The binder, an antibody Fv, covers a largely helical surface near the N-terminus of a bacterial hydrogenase nickel insertion protein, along with a neighbouring strand and the loop leading into it.

Target sequence: MHEFFLMKSLIDTLSSIAREEHASKIISLTVKLGALSHISPDHFREHFIHASQGTVAEGARLTIEVMTDTTHPQSQDVLLENIEIMNS

Starting design: VH: QVQLVQSGAEVKKPGASVKVSCKASGYTFTDYVINWVRQATGQGLEWMGWMDIDIGLTGYAQKFQGRVTMTRNTSISTAYMELSSLRSEDTAVYYCARVNYSFSEPNDIPMDVWGQGTTVTVSS VL: QSVLTQPPSVSAAPGQKVTISCSGSSSKTRLLHVYWYQQLPGTAPKLLIYSNDKRPSGIPDRFSGSKSGTSATLGITGLQTGDEADYYCGTTDVRRLGGEVFGGGTKLTVL

In silico complex, binder last:
């Protein structure tokens, strides 16, 4: 399974947060998919599971929220929110 | 040699659109991301958005949402940025820049190669 | 308001050392991966430092980077008149995936 830049950006961000917080794992995170991002939540989850293997984010509970307002300023964005960590 | 070569300077009136091209050479175009960054005269750098060249997925800065469109033509290794409904404050130099990323490396090399810049002047 | 704060200008004599700071504007601003760009007059920016302290090939070791807490520093030793430029820090946006943020820039004058 080939991964894409957005997924690399997510994994790097989670790994960097864990390193800065001295966390042993990422427990959970929320990703908001913009209404116009055109990203399948099921495909995003499948890629996340694959890309997170061997990282601090492996096994994390991923909550995907699909935004519906196509006029929202962030309607084409993918947003990372509500990260929960386990301190080492 | 890795290179990004941009289209020439543009003069536009308010309300018009501009489309800047960025031709890549010396590397596999589809393996990288292209960022677009602008800089008004005497001002700092302002990020506009990214494009994953392989899959065509984009992310735009909130300020440009609804006015910017980024596209590419992989057969000629060229990325494009189009900005519509131009205003005088859009007068700037527009740059494309490559992001070097790999899942086998823990860190990206952000904007390791830049185009020469395209001056866009918006005046009545 | 800039997410990253840099001094607007710094100056030093040829041969001296200078540092340029970059800090988050609030306690919620994370500096996860800091990079630095040099912009010589009339040219495109050039990458000097990535991943907080790494130099790309061709950048001399008199340019150095470091990060501590919510701040980062570019160090330049053995100043040359050719180092007179604008310097920008940057980092990735933590919330908007793939996003970038820049500092406001620092003009270095070599006197």
């Amino acid at each position: 399974m080939h991964e894409f830049f957005l997924m690399k950006s997510l994994i790097d961000t989670l790994s960097s947060i864990a390193r800065e917080e001295h966390a042993s794992k990422i427990i959970s995170l929320t990703v908001k998919l913009g209404a116009l991002s055109h990203i399948s939540p099921d495909h995003f989850r499948e890629h996340f599971i694959h890309a997170s293997q061997g990282t601090v984010a492996e096994g994390a509970r991923l909550t995907i929220e699909v935004m519906t307002d196509t006029t929202h300023p962030q309607s084409q964005d993918v947003l990372l929110e509500n990260i929960e960590i386990m301190n080492s | 040699q890795v290179q990004l070569v941009q289209s020439g300077a543009e003069v536009k009136k308010p309300g018009a659109s501009v489309k800047v091209s960025c031709k890549a050479s010396g590397y596999t175009f589809t393996d990288y991301v292209i960022n677009w960054v602008r800089q008004a005269t005497g001002q700092g750098l302002e990020w506009m958005g990214w494009m994953d060249i392989d899959i065509g997925l984009t992310g735009y800065a909130q300020k440009f949402q609804g006015r910017v469109t980024m596209t590419r033509n992989t057969s000629i290794s060229t990325a494009y940025m189009e900005l519509s409904s131009l205003r005088s404050e859009d007068t700037a130099v527009y740059y494309c820049a490559r992001v070097n990323y790999s899942f086998s490396e823990p860190n990206d090399i952000p904007m390791d190669v830049w185009g020469q810049g395209t001056t866009v002047t918006v005046s009545s | 308001q800039s997410v990253l704060t840099q001094p607007p200008s710094v100056s030093a004599a040829p041969g001296q050392k200078v540092t340029i700071s970059c800090s988050g504007s609030s306690s919620k601003t994370r500096l996860l991966h800091v990079y630095w760009y040099q912009q010589l007059p009339g040219t495109a920016p050039k990458l000097l430092i990535y991943s907080n302290d790494k130099r790309p090939s061709g950048i001399p070791d008199r340019f150095s980077g470091s990060k501590s807490g919510t701040s980062a520093t570019l160090g330049i030793t053995g100043l040359q008149t050719g180092d007179e430029a604008d310097y920008y820090c940057g980092t990735t946006d933590v919330r908007r995936l793939g996003g970038e943020v820049f500092g406001g820039g620092t003009k270095l004058t070599v006197l």

Binder residues carry H: (heavy) or L: (light), target residues have no prefix, and numbering is sequential along each chain. Every structure and binding outcome here is computed, not measured. Each mutant is built from and compared with the working design, the best so far.

## Mutant 1

Are histidine in place of H:Pro106 and phenylalanine in place of L:Leu97 favourable for binding?

No, the prediction is highly unfavourable. Phenylalanine keeps leucine's hydrophobic partners, Leu6, Leu10, Val78 and Leu80, but the loop's backbone hydrogen bonds to Val78 and Leu80 disappear, perhaps through crowding. H:His106 makes no lasting contact.

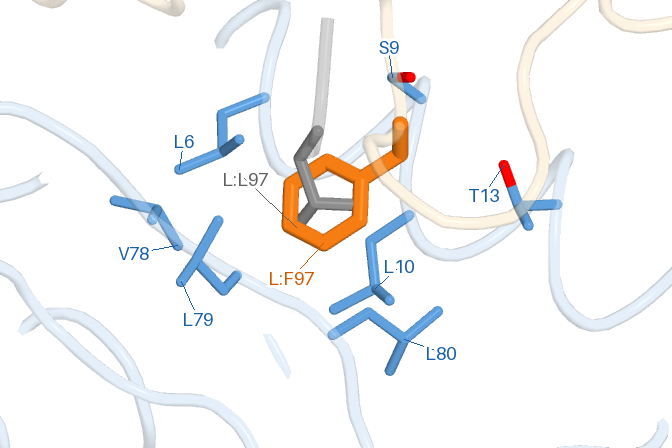
Phenylalanine (orange) in place of L:Leu97 (gray), with target residues including Leu6, Leu10 and Val78 (blue). Here and below, any dashes link polar atoms that lie close in one sampled model; the text goes by what most predictions agree on, which may be fewer bonds.

## Mutant 2

Are aspartate in place of H:Pro106 and serine in place of H:Asp108 predicted to strengthen or weaken binding?

They are predicted to weaken it. Serine removes a negative charge near Asp12 but gives up the salt bridge to Lys8, which also loses its bond to the H:Glu105 backbone. H:Asp106 finds no steady partner.

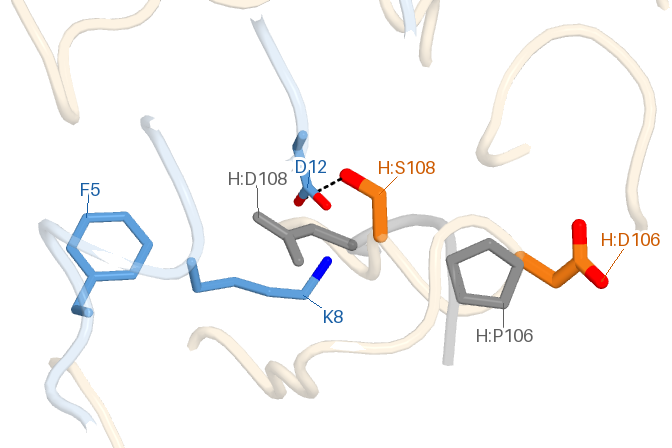
Aspartate in place of H:Pro106 and serine in place of H:Asp108, with Lys8 and Asp12.

## Mutant 3

Do lysine in place of H:Pro106 and methionine in place of L:Leu97 compromise binding?

Yes, predicted binding suffers badly. Methionine retains leucine's contacts, lysine only grazes Lys8, and L:Arg96 leaves Leu79. These small changes do not explain so large a loss.

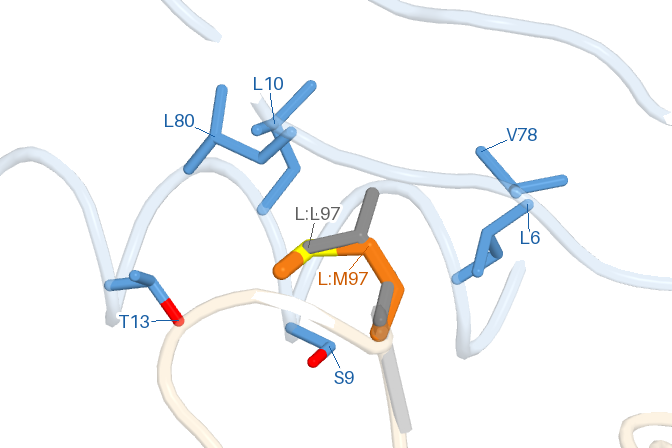
Methionine in place of L:Leu97, with Leu6, Leu10, Val78 and Leu80.

## Mutant 4

Would arginine in place of H:Phe103 and isoleucine in place of L:Leu97 favour binding?

The prediction is neutral, and the starting design stays. Isoleucine preserves the hydrophobic contacts and the backbone bond to Val78. Arginine gives up phenylalanine's packing against Glu3, Met7 and Lys8, apparently at little cost.

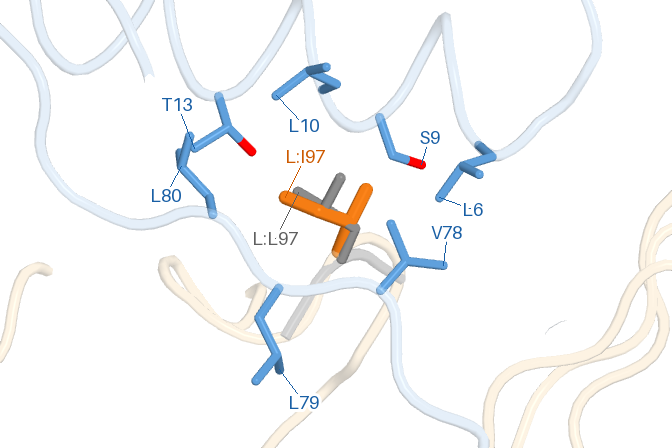
Isoleucine in place of L:Leu97, with Leu6, Ser9, Leu10 and Val78.

## Mutant 5

Do aspartate in place of H:Ile55 and proline in place of H:Asp108 strengthen or weaken binding?

They are predicted to strengthen it, and both enter the working design. Aspartate trades contact with Phe4 for contact with Met1 and hydrogen bonds to the His2 and Glu3 backbone, while H:Asp54 gains His2 and Phe4. Proline loses the Lys8 salt bridge but rests against Asp12 without repelling it. Either edit could account for the gain.

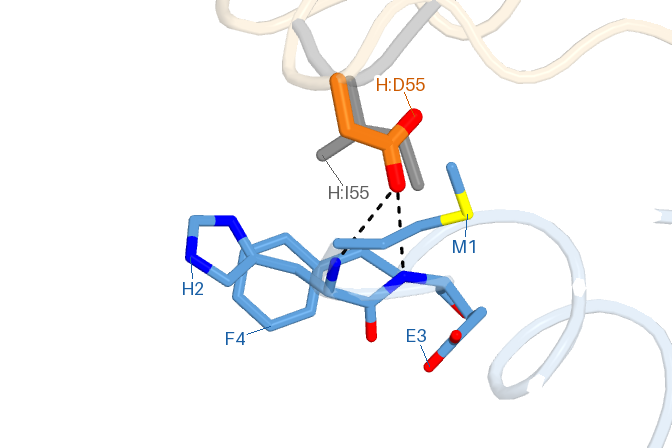
Aspartate in place of H:Ile55, with Met1, His2, Glu3 and Phe4.

## Mutant 6

Does tyrosine in place of both L:Val94 and L:Gly98 compromise binding?

Yes, modelled binding falls sharply. L:Tyr94 lies against Thr13 and Ile17, and L:Tyr98 reaches Phe5, Gln76 and Asp77. However, H:Trp50 loses Leu6 and H:Asp52 loses Phe5, suggesting that the added bulk displaces existing contacts.

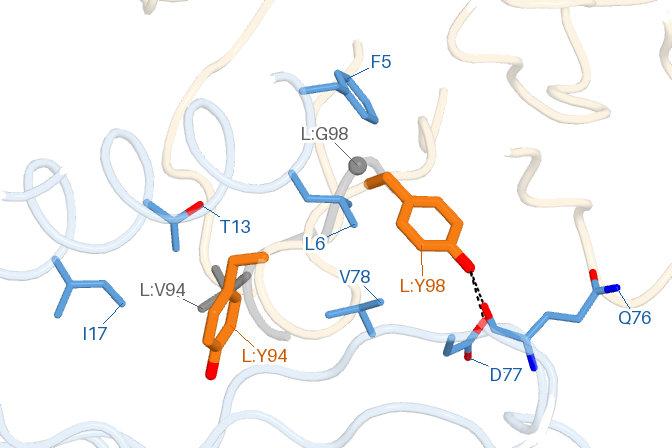
Tyrosine in place of L:Val94 and L:Gly98, with Phe5, Thr13, Ile17 and Asp77.

## Mutant 7

Are leucine in place of H:Asp52 and asparagine in place of H:Asp54 favourable changes?

No, they are predicted to be very unfavourable. Leucine cannot replace aspartate's hydrogen bond to the Phe5 backbone, and asparagine lets go of His2 and Phe4. Nearby H:Asp55 also loses Met1 and Glu3.

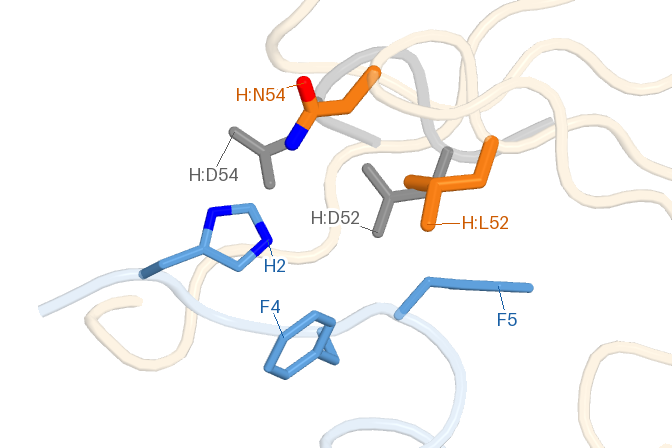
Leucine in place of H:Asp52 and asparagine in place of H:Asp54, with His2, Phe4 and Phe5.

## Mutant 8

Will isoleucine in place of L:Leu31 and arginine in place of L:Gly98 strengthen or weaken binding?

They are expected to weaken it greatly. Isoleucine makes no steady contact, while arginine reaches Leu6, Val78 and the Ser37 backbone. The binder shifts, possibly to accommodate arginine, and both H:Val33 and H:Trp50 come off Phe5.

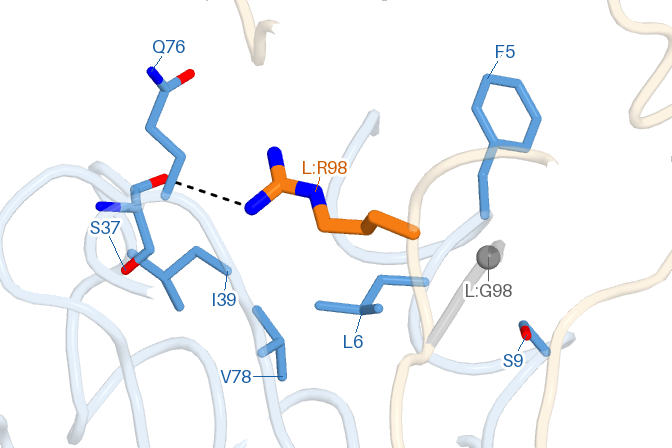
Arginine in place of L:Gly98, with Phe5, Leu6, Ser37 and Val78.

## Mutant 9

Is binding compromised by methionine in place of H:Val33 and tryptophan in place of H:Pro106?

Yes, severely, according to the prediction. In the working design, valine sits against Phe5 and proline skims Lys8 and Asp12. Both replacements are larger, but the mutant cannot be placed reliably, so crowding is only a guess.

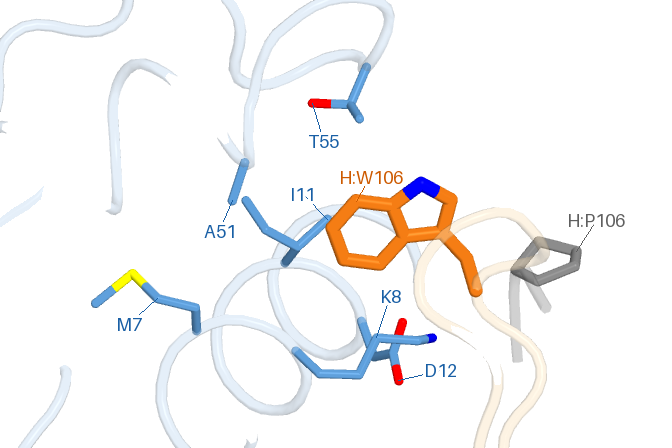
Tryptophan in place of H:Pro106, overlaid on the working design's pose, with Lys8, Ile11 and Asp12.

## Mutant 10

Do asparagine in place of H:Pro108 and arginine in place of L:Leu31 favour binding?

No, the computed effect is unfavourable. Asparagine gains a backbone hydrogen bond with Asp12, and arginine a salt bridge with Glu21. Meanwhile L:Arg30 loses Ile17 and L:Leu32 loses Ser16, so the new bonds may come at the expense of packing.

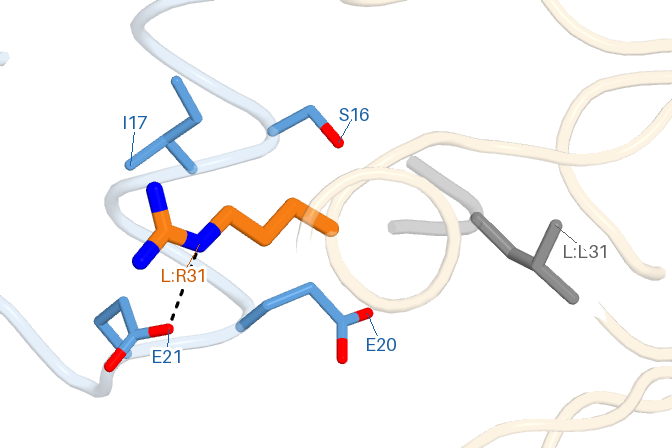
Arginine in place of L:Leu31, with the earlier binder overlaid on the new pose beside Ile17, Glu20 and Glu21.

## Mutant 11

Do isoleucine in place of L:Arg96 and aspartate in place of L:Leu97 strengthen or weaken binding?

They are predicted to weaken it drastically, and no trustworthy complex emerges. The original arginine lies along Asp77 and Leu79, and the leucine against Leu10 and Val78. Burying a charge at leucine's hydrophobic site is plausibly costly.

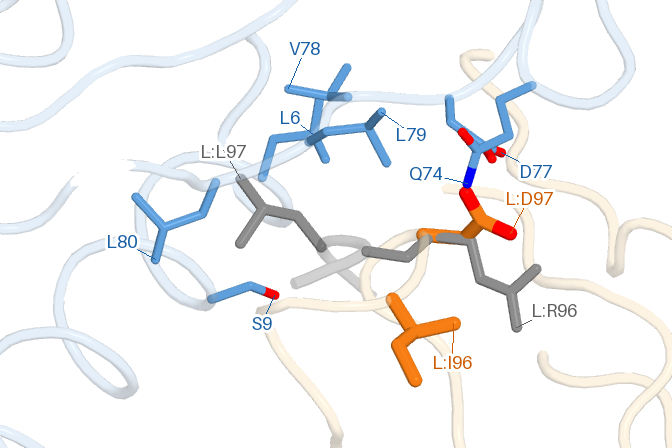
Isoleucine in place of L:Arg96 and aspartate in place of L:Leu97, overlaid on the working design's pose, with Asp77, Val78 and Leu79.

## Mutant 12

Do isoleucine in place of H:Ser102 and tyrosine in place of H:Phe103 compromise binding?

Yes, predicted binding is weaker. Serine's backbone bond to Lys8 goes, as does phenylalanine's packing against Phe4, Met7 and Lys8. Neither replacement settles on the target, and H:Asp54 also loses His2 and Phe4.

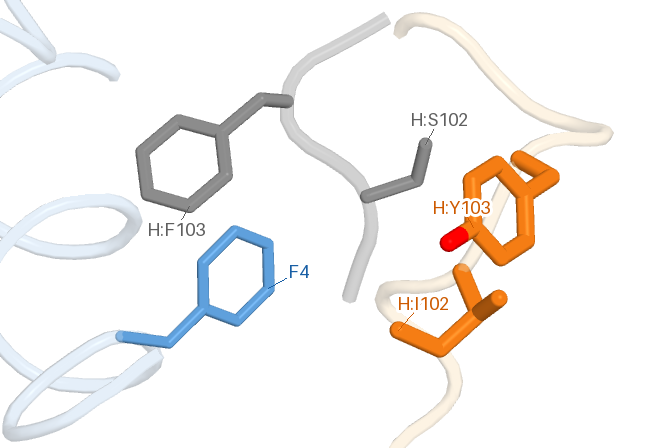
Isoleucine in place of H:Ser102 and tyrosine in place of H:Phe103, with the earlier binder overlaid on the new pose and Phe4 drawn.

## Mutant 13

Are serine in place of L:Arg30 and leucine in place of L:Gly98 favourable for binding?

No, the prediction is strongly unfavourable, with no dependable structure. Serine cannot reproduce arginine's salt bridge to Glu21, and leucine may not fit beside Phe5 and Ser9.

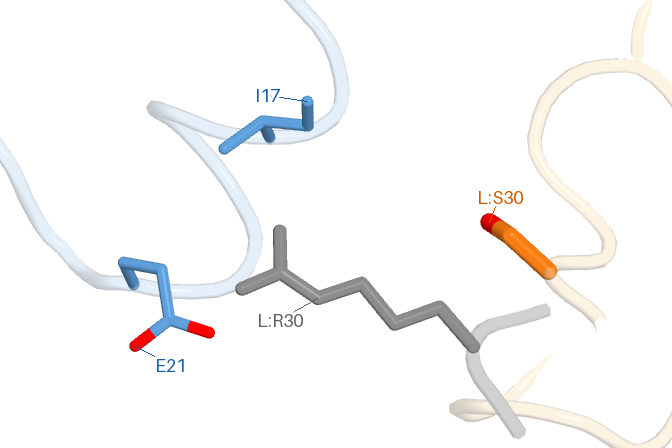
Serine in place of L:Arg30, with Ile17 and Glu21.

## Mutant 14

Will phenylalanine in place of H:Tyr101 and asparagine in place of L:His33 strengthen or weaken binding?

They are predicted to strengthen it, and both join the working design. Phenylalanine leaves Phe4 but keeps Phe5 and Lys8, and asparagine preserves the hydrogen bond to Ser16. H:Asp52 moves from Phe5 to Met1 and His2, while His2 gains H:Trp50 and loses its bond to H:Asp54. This rearrangement may help, though neither edit can be credited alone.

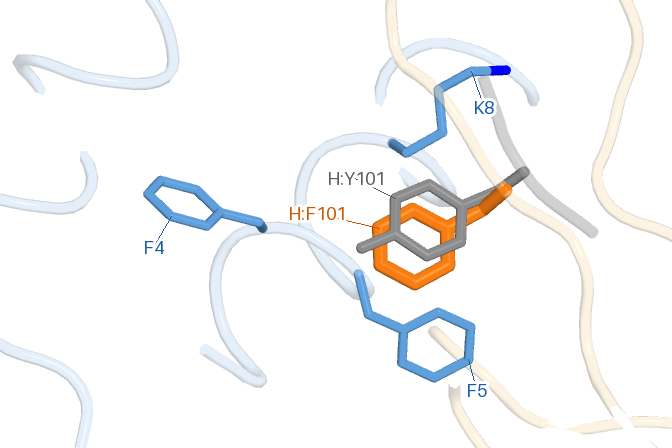
Phenylalanine in place of H:Tyr101, with Phe4, Phe5 and Lys8.

## Mutant 15

Is binding compromised by isoleucine in place of H:Val33 and serine in place of L:Gly98?

Yes, computed binding drops steeply, and the binder's placement is uncertain. The original valine touches Phe5 and the glycine lies near it, so even small additions may be too much here.

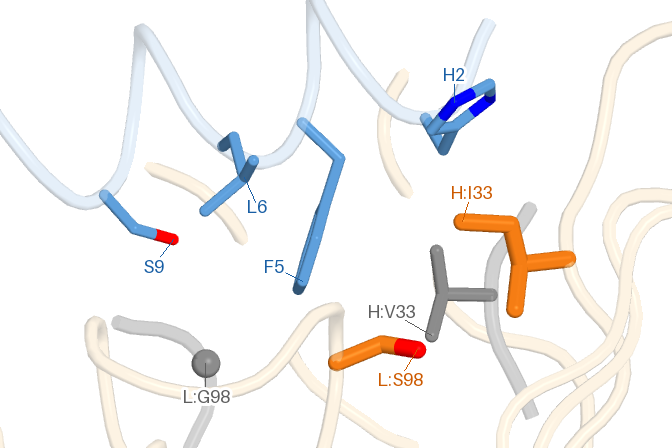
Isoleucine in place of H:Val33 and serine in place of L:Gly98, with Phe5, Leu6 and Ser9.

## Mutant 16

Would phenylalanine in place of H:Trp50 and threonine in place of H:Phe101 favour binding?

No, predicted binding is far poorer. Both smaller residues still touch Phe5, but positions H:50 and H:52 lose His2, and threonine exchanges packing against Lys8 for a backbone hydrogen bond. The larger side chains probably cover this surface better.

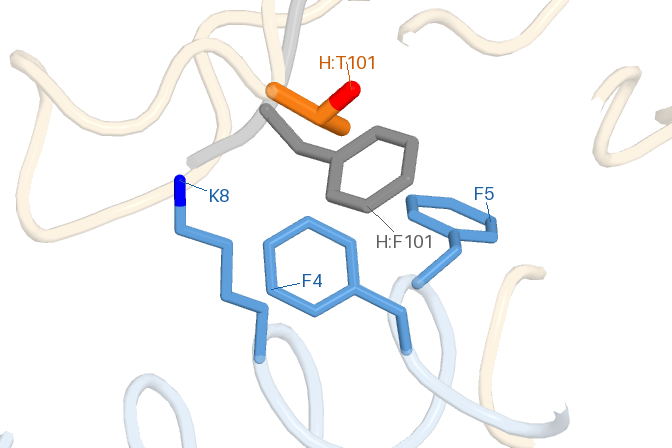
Threonine in place of H:Phe101, with Phe4, Phe5 and Lys8.

## Mutant 17

Do leucine in place of H:Phe103 and lysine in place of L:Arg95 strengthen or weaken binding?

Neither; predicted binding stays about the same, and the edits are not kept. Leucine retains Phe4, Met7 and Lys8, though not Ala51. Lysine preserves the Glu81 salt bridge and the backbone bond with Leu80.

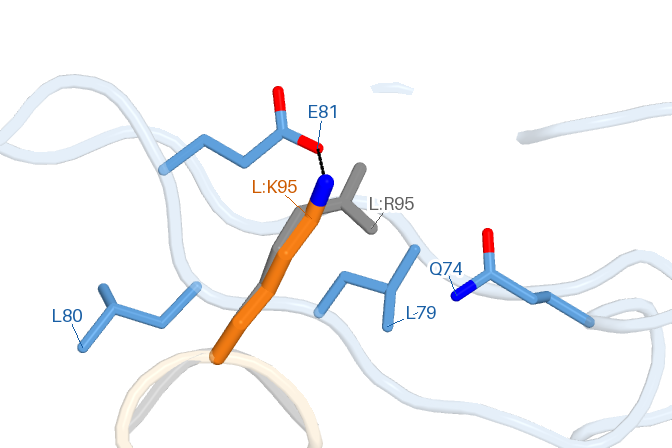
Lysine in place of L:Arg95, with Leu79, Leu80 and Glu81.

## What the target wants

The best design is mutant 14, predicted to bind far better than the start, with a confidently modelled interface. It carries H:Asp55, H:Phe101, H:Pro108 and L:Asn33.

Final design: VH: QVQLVQSGAEVKKPGASVKVSCKASGYTFTDYVINWVRQATGQGLEWMGWMDIDDGLTGYAQKFQGRVTMTRNTSISTAYMELSSLRSEDTAVYYCARVNFSFSEPNPIPMDVWGQGTTVTVSS VL: QSVLTQPPSVSAAPGQKVTISCSGSSSKTRLLNVYWYQQLPGTAPKLLIYSNDKRPSGIPDRFSGSKSGTSATLGITGLQTGDEADYYCGTTDVRRLGGEVFGGGTKLTVL

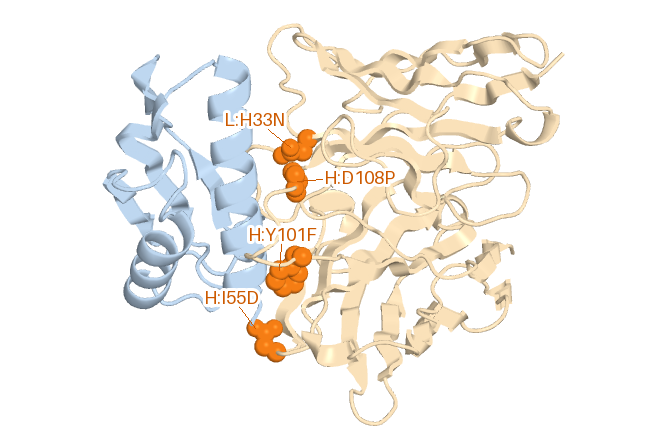
The final complex, with the target pale blue, the binder pale orange and side chains that differ from the start as orange spheres.

Because every mutant pairs two edits, preferences at single positions are inferences. The predictions favour aspartates at H:52, H:54 and H:55 to hydrogen-bond with the target's N-terminus, and hydrophobic H:Val33, H:Trp50 and H:Phe101 around Phe5. Uncharged proline at H:108 suits Asp12, while H:103 appears to tolerate leucine or arginine.

On the light chain, they favour leucine or isoleucine at L:97, with the loop's backbone bonds to Val78 and Leu80 intact. Positive side chains at L:30, L:67 and L:95 meet Glu21, Glu20 and Glu81, and polar L:Asn33 bonds to Ser16.

The predictions argue against adding a side chain at L:Gly98, enlarging H:Val33, replacing H:Pro106, or putting a ring or negative charge at L:97. They also disfavour new contacts that come at the cost of established packing.